# Designing a minibinder against NusA

The target is transcription elongation factor NusA from the TACK group.

Target sequence: MKLPICLADAKIGILCPRCEARLERGEITSVDVDVSFILAKAAKDIPLLDDLTLVRAREIEGDLVLILGSGDARKLLSDPTALRKLKEYLHNDRLWITEEGDDRRFIEYLLHPLHVLTLNTVWLPDGSKTTRVLVAGRPGRGSGVDLERAKRIIKAIRGLDLEIRFERVQAKKRAFP

Starting minibinder: SRELQDLMERMFEELKAEGAPDYMRELRKLIEELARATGASEAERREMEREFQAFKQRKREELAQ

Structure prediction before any mutation:
């Protein structure tokens, strides 16, 4: 596995002077360190973790976001057993998985299992922008994705104001009298 | 002092048993609380910091083996 700290430090559970200095300078955060220590311990039980790169970890209002290396989000998201065990090791059920890359890739994995159809930047007359995301299917409880939390995460990490729309509107069941 | 080193050893083992993600960060917090609770002087606080750094380096060397 690759981590934002030295792998040796993560396995030992104590930072070397170099990683301590990076933490003091703000190049890495305590969240990066904590998650790195946990991943190194968890890899003994979750072998998939050895194949992943952790670029960064962020905590936003109780949501823990793992930003993985390009190509790694799919590996973890396609393994529900690994995800469940990882949440146990992290002591946090509000775990979000995404990866480095452009805004579309970041948003697509963050919203998993929702399927993103389109992502468009809309520039407003006042010079601000909105990112319009079209999601397949209908609004419903089946996905389990908290869209308001996802919007906060994306605003905090990418600086984007999201507008999420569904491809289909749920048809209302009406019996005409 | 040996007394402080023994205390840090016991606290480190307790933090491991509790499953803290970063034992040294939590240990440092506990030592800072101890200094505050006992009204430690500036000289005493500097000595406690030196002892903490020595303990940290020793544990890192032990665990790297």
């Amino acid at each position: 596995m690759k981590l934002p700290i030295c792998l040796a430090d993560a396995k030992i559970g104590i930072l070397c002077p170099r990683c301590e200095a990076r933490l003091e300078r703000g190049e890495i955060t305590s969240v990066d360190v904590d998650v790195s220590f946990i991943l190194a311990k968890a890899a003994k039980d979750i072998p998939l973790l050895d194949d992943l790169t952790l670029v960064r970890a962020r905590e936003i209002e109780g949501d823990l976001v793992l930003i993985l290396g390009s190509g790694d989000a799919r590996k973890l998201l396609s393994d529900p057993t690994a995800l469940r065990k990882l949440k146990e090791y992290l002591h946090n059920d509000r775990l979000w998985i995404t990866e480095e890359g452009d805004d579309r890739r970041f948003i697509e994995y963050l919203l998993h299992p929702l399927h993103v159809l389109t992502l468009n930047t809309v520039w407003l007359p006042d010079g601000s922008k909105t990112t319009r995301v079209l999601v397949a299917g209908r609004p419903g409880r089946g996905s389990g994705v908290d869209l308001e939390r996802a919007k906060r995460i994306i605003k905090a990490i990418r600086g984007l104001d999201l507008e999420i729309r569904f491809e289909r509107v749920q048809a209302k069941k009406r019996a005409f009298p | 002092s040996r007394e402080l080193q023994d205390l840090m050893e016991r606290m480190f083992e307790e933090l491991k048993a509790e499953g803290a993600p970063d034992y040294m960060r939590e240990l440092r917090k506990l030592i800072e609380e101890l200094a505050r609770a006992t009204g430690a002087s500036e000289a005493e606080r500097r000595e406690m910091e030196r002892e903490f750094q020595a303990f940290k380096q020793r544990k890192r060397e032990e665990l790297a083996q």

All structures and binding effects here are computed, and only experiments could confirm them.

## The binder's third helix

Q: The binder's Arg60 forms a salt bridge with the target's Asp9, lies against Ile12, Ile14 and Cys16, and hydrogen-bonds to the Ile14 backbone. What's the verdict on Arg60Phe?

A: Unfavourable, with weaker predicted binding than the starting design, our current lead. The variant has no reliable placement on the target. A phenyl ring offers greasy surface, but cannot replace the salt bridge or hydrogen bond.

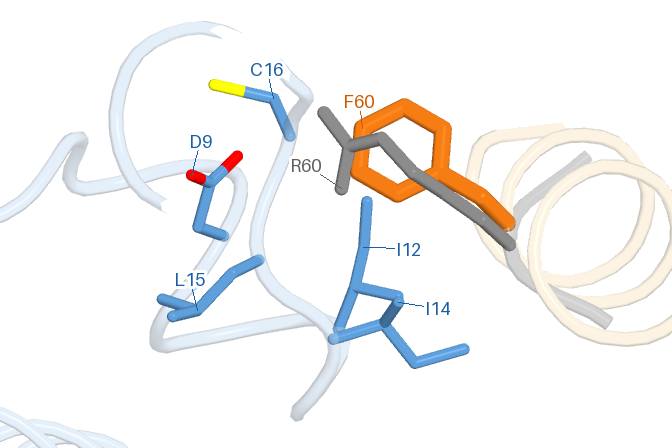
Arg60Phe, with the old side chain in gray, the new one in orange, and target residues Asp9, Ile12, Ile14, Leu15 and Cys16 in blue. In every panel, a dashed line is a polar contact in that particular model; the text counts only contacts that most of the models share.

Q: The binder's Ala64 just grazes the target's Ile12. Where does Ala64Thr stand relative to the current lead?

A: Behind it in predicted binding, with an uncertain docking position. Threonine branches close to the backbone and suits helices less well than alanine, which may be the cost.

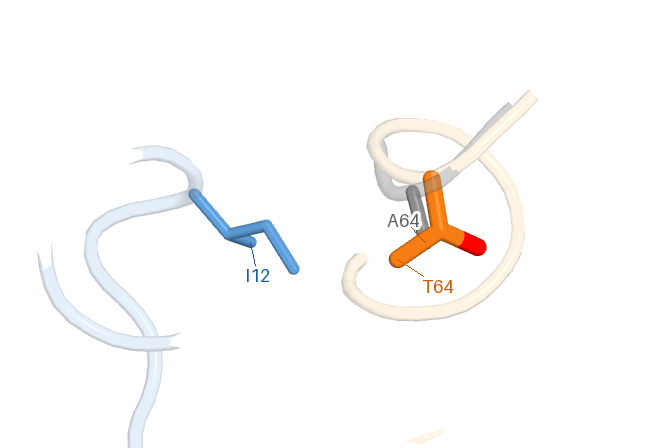
Ala64Thr beside the target's Ile12.

Q: Back at the binder's Arg60, which spans the target's Asp9 and Ile12, Ile14 and Cys16, does Arg60Met increase binding, decrease it or leave it unchanged?

A: Predicted binding decreases, and no convincing arrangement emerges. Methionine is long and flexible but uncharged, so reach alone seems insufficient.

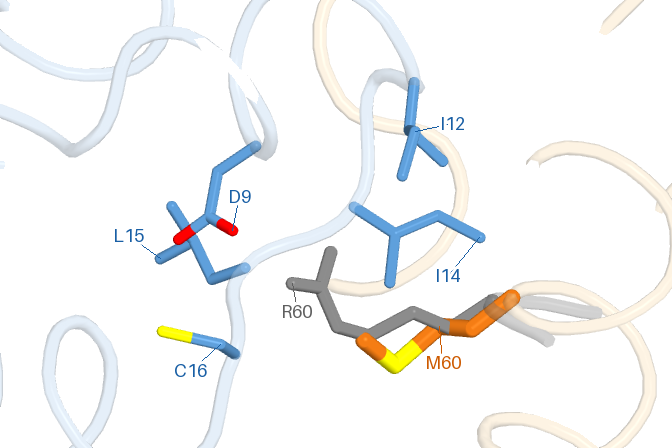
Arg60Met near the target's Asp9, Ile12, Ile14 and Cys16.

Q: What about Arg60Lys, which puts a different positive group where the binder pairs with the target's Asp9 and Ile14 backbone?

A: Unfavourable: predicted binding weakens, and the placement is again doubtful. Charge alone doesn't appear to be enough either. Arginine's longer reach and flat guanidinium group probably let it serve both partners at once.

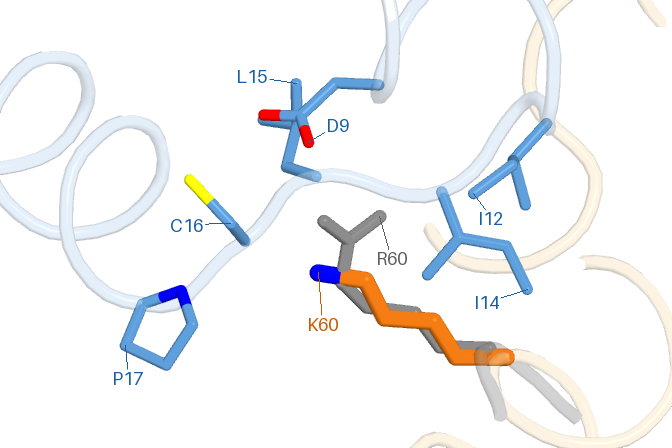
Arg60Lys near the target's Asp9, Ile12, Ile14, Cys16 and Pro17.

## Across the loop and its neighbouring helices

Q: The binder's loop residue Pro21 rests on the target's Asp34 and Ile38, while Met24, in the second helix, rests on Ile14. How does Pro21Thr/Met24Tyr compare with the current lead?

A: Far behind in predicted binding, with no dependable bound structure. Threonine adds polarity near Ile38 and tyrosine adds bulk near Ile14, but this variant can't tell us which swap is responsible.

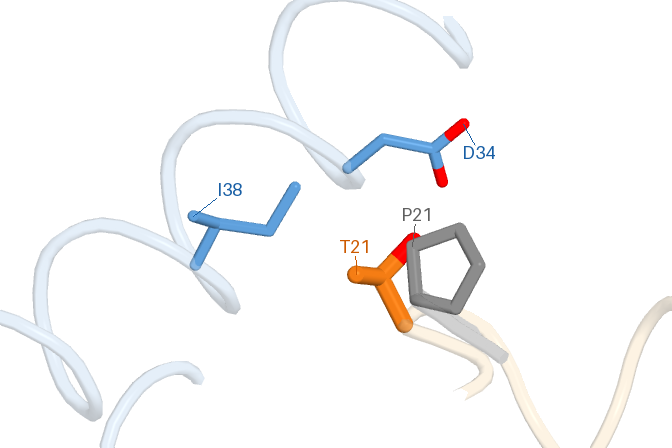
Pro21Thr, laid onto the earlier design's pose, with the target's Asp34 and Ile38.

Q: The binder's Ala64 makes only glancing contact with the target's Ile12. Is binding increased, decreased or unchanged by Ala64Ile?

A: Decreased, in the prediction, and the docking is uncertain. Isoleucine and threonine are both larger than alanine and branched near the backbone, so this helix end may prefer something small, whatever its polarity.

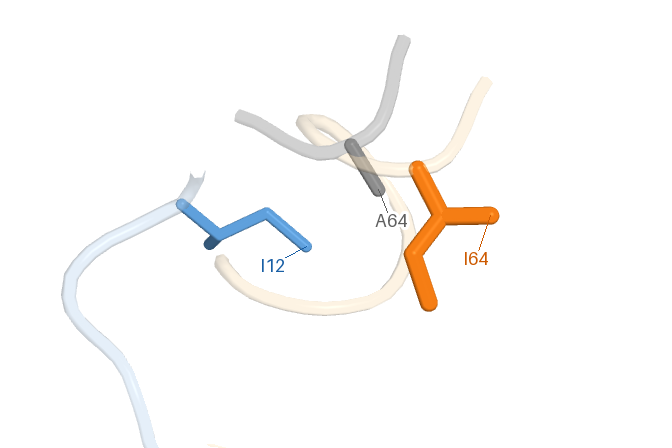
Ala64Ile beside the target's Ile12.

Q: The binder's Asp22 lies against the target's Phe37, close to the equally negative Asp34. What's the verdict on Asp22Gly?

A: Neutral. Predicted binding is about the same, and the current lead stays. Glycine only brushes Asp34 and Phe37, while the binder's Pro21 picks up contact with Phe37. Relief from charge repulsion may be offset by lost side-chain packing or a floppier loop.

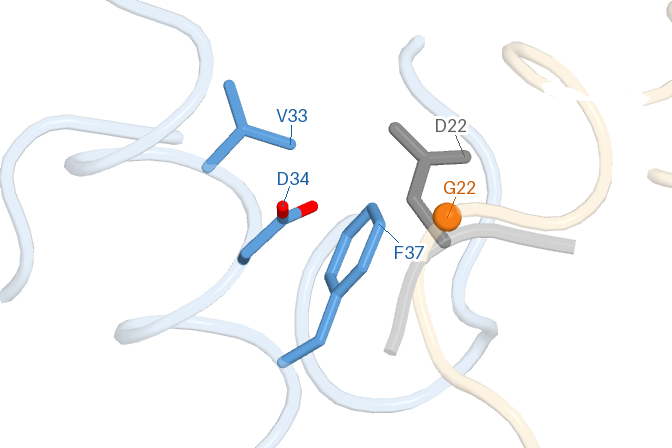
Asp22Gly with the target's Val33, Asp34 and Phe37.

Q: The binder's Lys59, in the third helix, lightly touches the target's Ile14. Where does Lys59Asp stand?

A: Far behind the current lead in predicted binding, without a trustworthy placement. So faint a contact hardly explains this. Aspartate is a poor helix former, and its negative charge may be unwelcome at a site containing the target's Asp9 and Glu20.

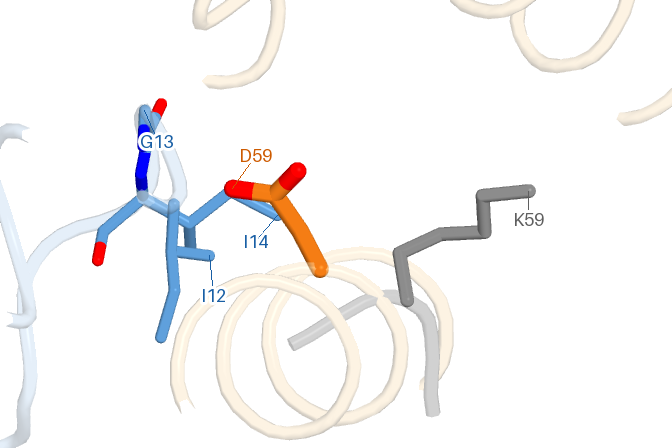
Lys59Asp, laid onto the earlier design's pose, with the target's Ile12, Gly13 and Ile14.

Q: The binder's Lys56 leans on the target's Ile14 and forms a salt bridge with Glu20. How would you classify the effect of Lys56Met?

A: A large decrease in predicted binding, with the docking left unresolved. Methionine can imitate lysine's hydrocarbon stem but not its charged tip, which suggests that the pairing with Glu20 matters.

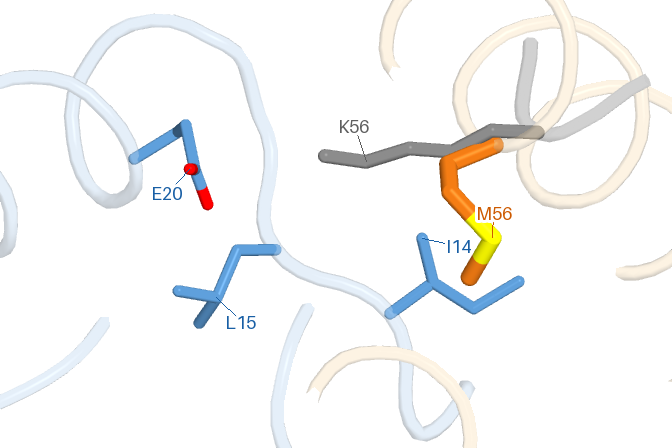
Lys56Met with the target's Ile14, Leu15 and Glu20.

Q: Returning to the binder's Lys59, at the fringe of the target's Ile14, what's the verdict on Lys59Leu?

A: Unfavourable, with weaker predicted binding and no settled position on the target. Leucine is hydrophobic and comfortable in helices, so the lost positive charge is a plausible culprit. That would fit the steeper drop when aspartate reverses the charge.

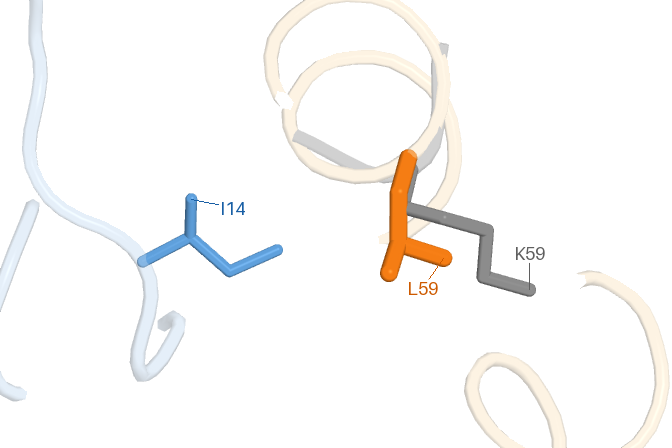
Lys59Leu beside the target's Ile14.

## The loop and the second helix

Q: The binder's Asp22 still sits against the target's Phe37, with its charge near Asp34. Where does Asp22Asn stand relative to the current lead?

A: Far ahead in predicted binding, so it becomes the current lead. Asn22 keeps the Phe37 contact and hydrogen-bonds to Asp34. A nearly identical shape now carries a hydrogen-bond donor in place of a repelling charge. Glycine also removed the charge without a clear gain, so the amide itself probably contributes.

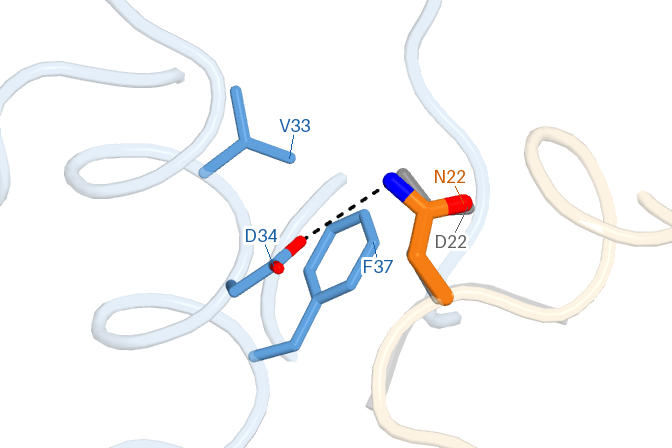
Asp22Asn with the target's Val33, Asp34 and Phe37.

Q: The binder's Met24 sits against the target's Ile14. Does Met24Leu raise binding, lower it or leave it alone?

A: Predicted binding falls sharply. Leu24 still touches Ile14, but the binder's Arg60 loses its contact with the target's Ile12. The shorter, branched side chain may seat the binder differently, disturbing packing elsewhere.

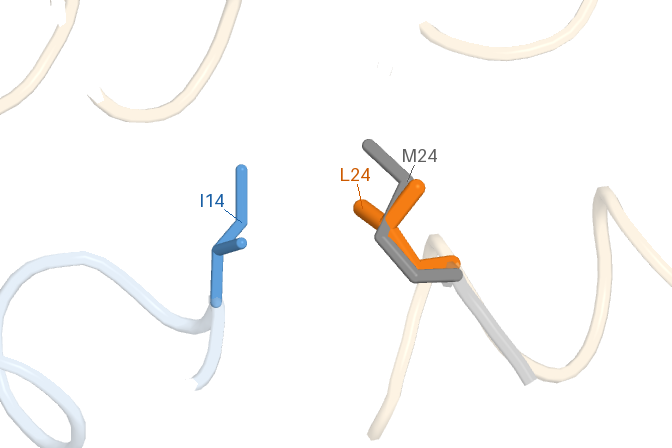
Met24Leu beside the target's Ile14.

Q: The binder's Asn22 hydrogen-bonds to the target's Asp34 and lies against Phe37. What's the verdict on Asn22Tyr?

A: Strongly unfavourable, with much weaker predicted binding. Tyrosine touches the target's Val33 and Phe37, but the bond to Asp34 is gone. Aromatic packing apparently doesn't make up for a compact, well-placed donor.

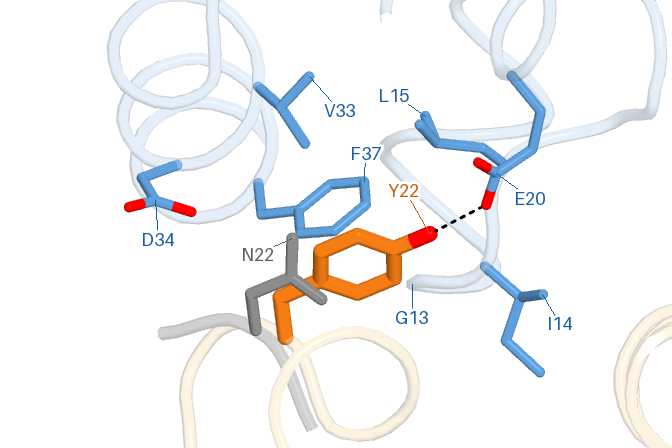
Asn22Tyr with target residues including Val33, Asp34 and Phe37.

Q: With the binder's Asn22 still engaging the target's Asp34 and Phe37, how does Asn22Val compare with the current lead?

A: Far behind in predicted binding. Valine touches both residues, and new contacts appear elsewhere: the binder's Gly19 backbone hydrogen-bonds to the target's Lys41, while the binder's Tyr23 bonds to the Ile12 backbone and rests on Ile14. These gains don't account for the outcome. The likelier cause is that valine's nonpolar side chain cannot donate a hydrogen bond to Asp34.

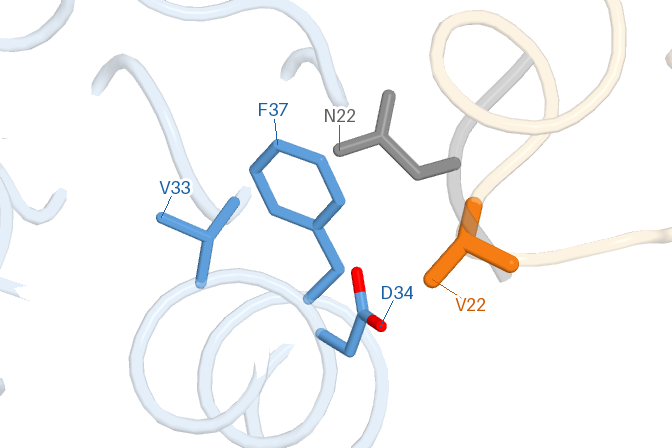
Asn22Val with the target's Val33, Asp34 and Phe37.

Q: In the current lead, the binder's Pro21 rests on the target's Asp34. Is binding increased, decreased or unchanged by Pro21Ile?

A: Predicted binding increases, and this variant becomes the current lead, carrying Asn22 with it. Ile21 keeps the Asp34 contact and reaches the target's Ile38, as proline did in the starting design. The larger hydrophobic side chain probably covers this patch better.

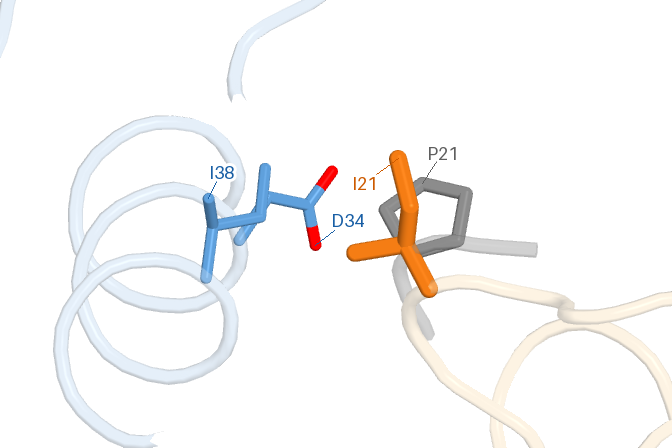
Pro21Ile with the target's Asp34 and Ile38.

Q: In the binder's second helix, Tyr23 skims the target's Lys41, and Glu32 makes no lasting contact with the target. What's the verdict on Tyr23Pro/Glu32Arg?

A: Favourable: predicted binding improves, and both swaps are kept. Neither new residue steadily touches the target, but the binder's Lys56 gains packing against Glu20, and its Lys59 settles onto Ile14. The benefit looks indirect. Proline may steady the start of the helix, and arginine makes the binder more positive, though neither swap can be credited alone.

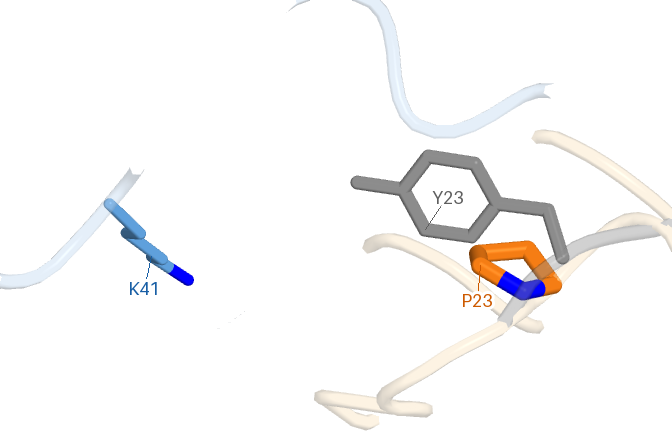
Tyr23Pro with the target's Lys41.

## The whole interface

The best design overall is Pro21Ile/Asp22Asn/Tyr23Pro/Glu32Arg, with a confidently modelled interface and far better predicted binding than the start.

Final sequence: SRELQDLMERMFEELKAEGAINPMRELRKLIRELARATGASEAERREMEREFQAFKQRKREELAQ

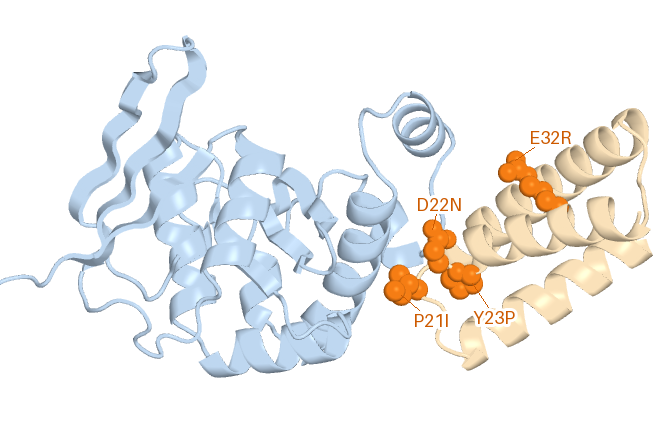
The final complex, with the target in pale blue, the binder in pale orange, and side chains that differ from the start as orange spheres.

Around the target's Ile12 and Ile14, the predictions favour hydrophobic cover combined with positive charge. The binder's Arg60 bridges to Asp9, bonds to the Ile14 backbone and covers the nearby side chains, and even lysine falls short there. Lys56 pairs with the target's Glu20, while Lys59 and a flexible Met24 rest on Ile14. The binder's Leu63 on Ile12 and its Arg25 salt bridge to Asp34 are also part of the final interface, though neither was varied.

At the target's Asp34, Phe37 and Ile38, the predictions favour hydrophobic isoleucine at binder position 21 and a small neutral amide at 22. Asn22's hydrogen bond to Asp34 appears when it is introduced, but only its Phe37 packing is evident in the final model, so that bond may not be the whole explanation. Pro23 and Arg32 are supported only as a pair.

The predictions argue against removing the binder's positive charges at 56, 59 or 60, putting aspartate, valine or tyrosine at 22, trading Met24 for leucine, or replacing Ala64 with a larger, branched side chain.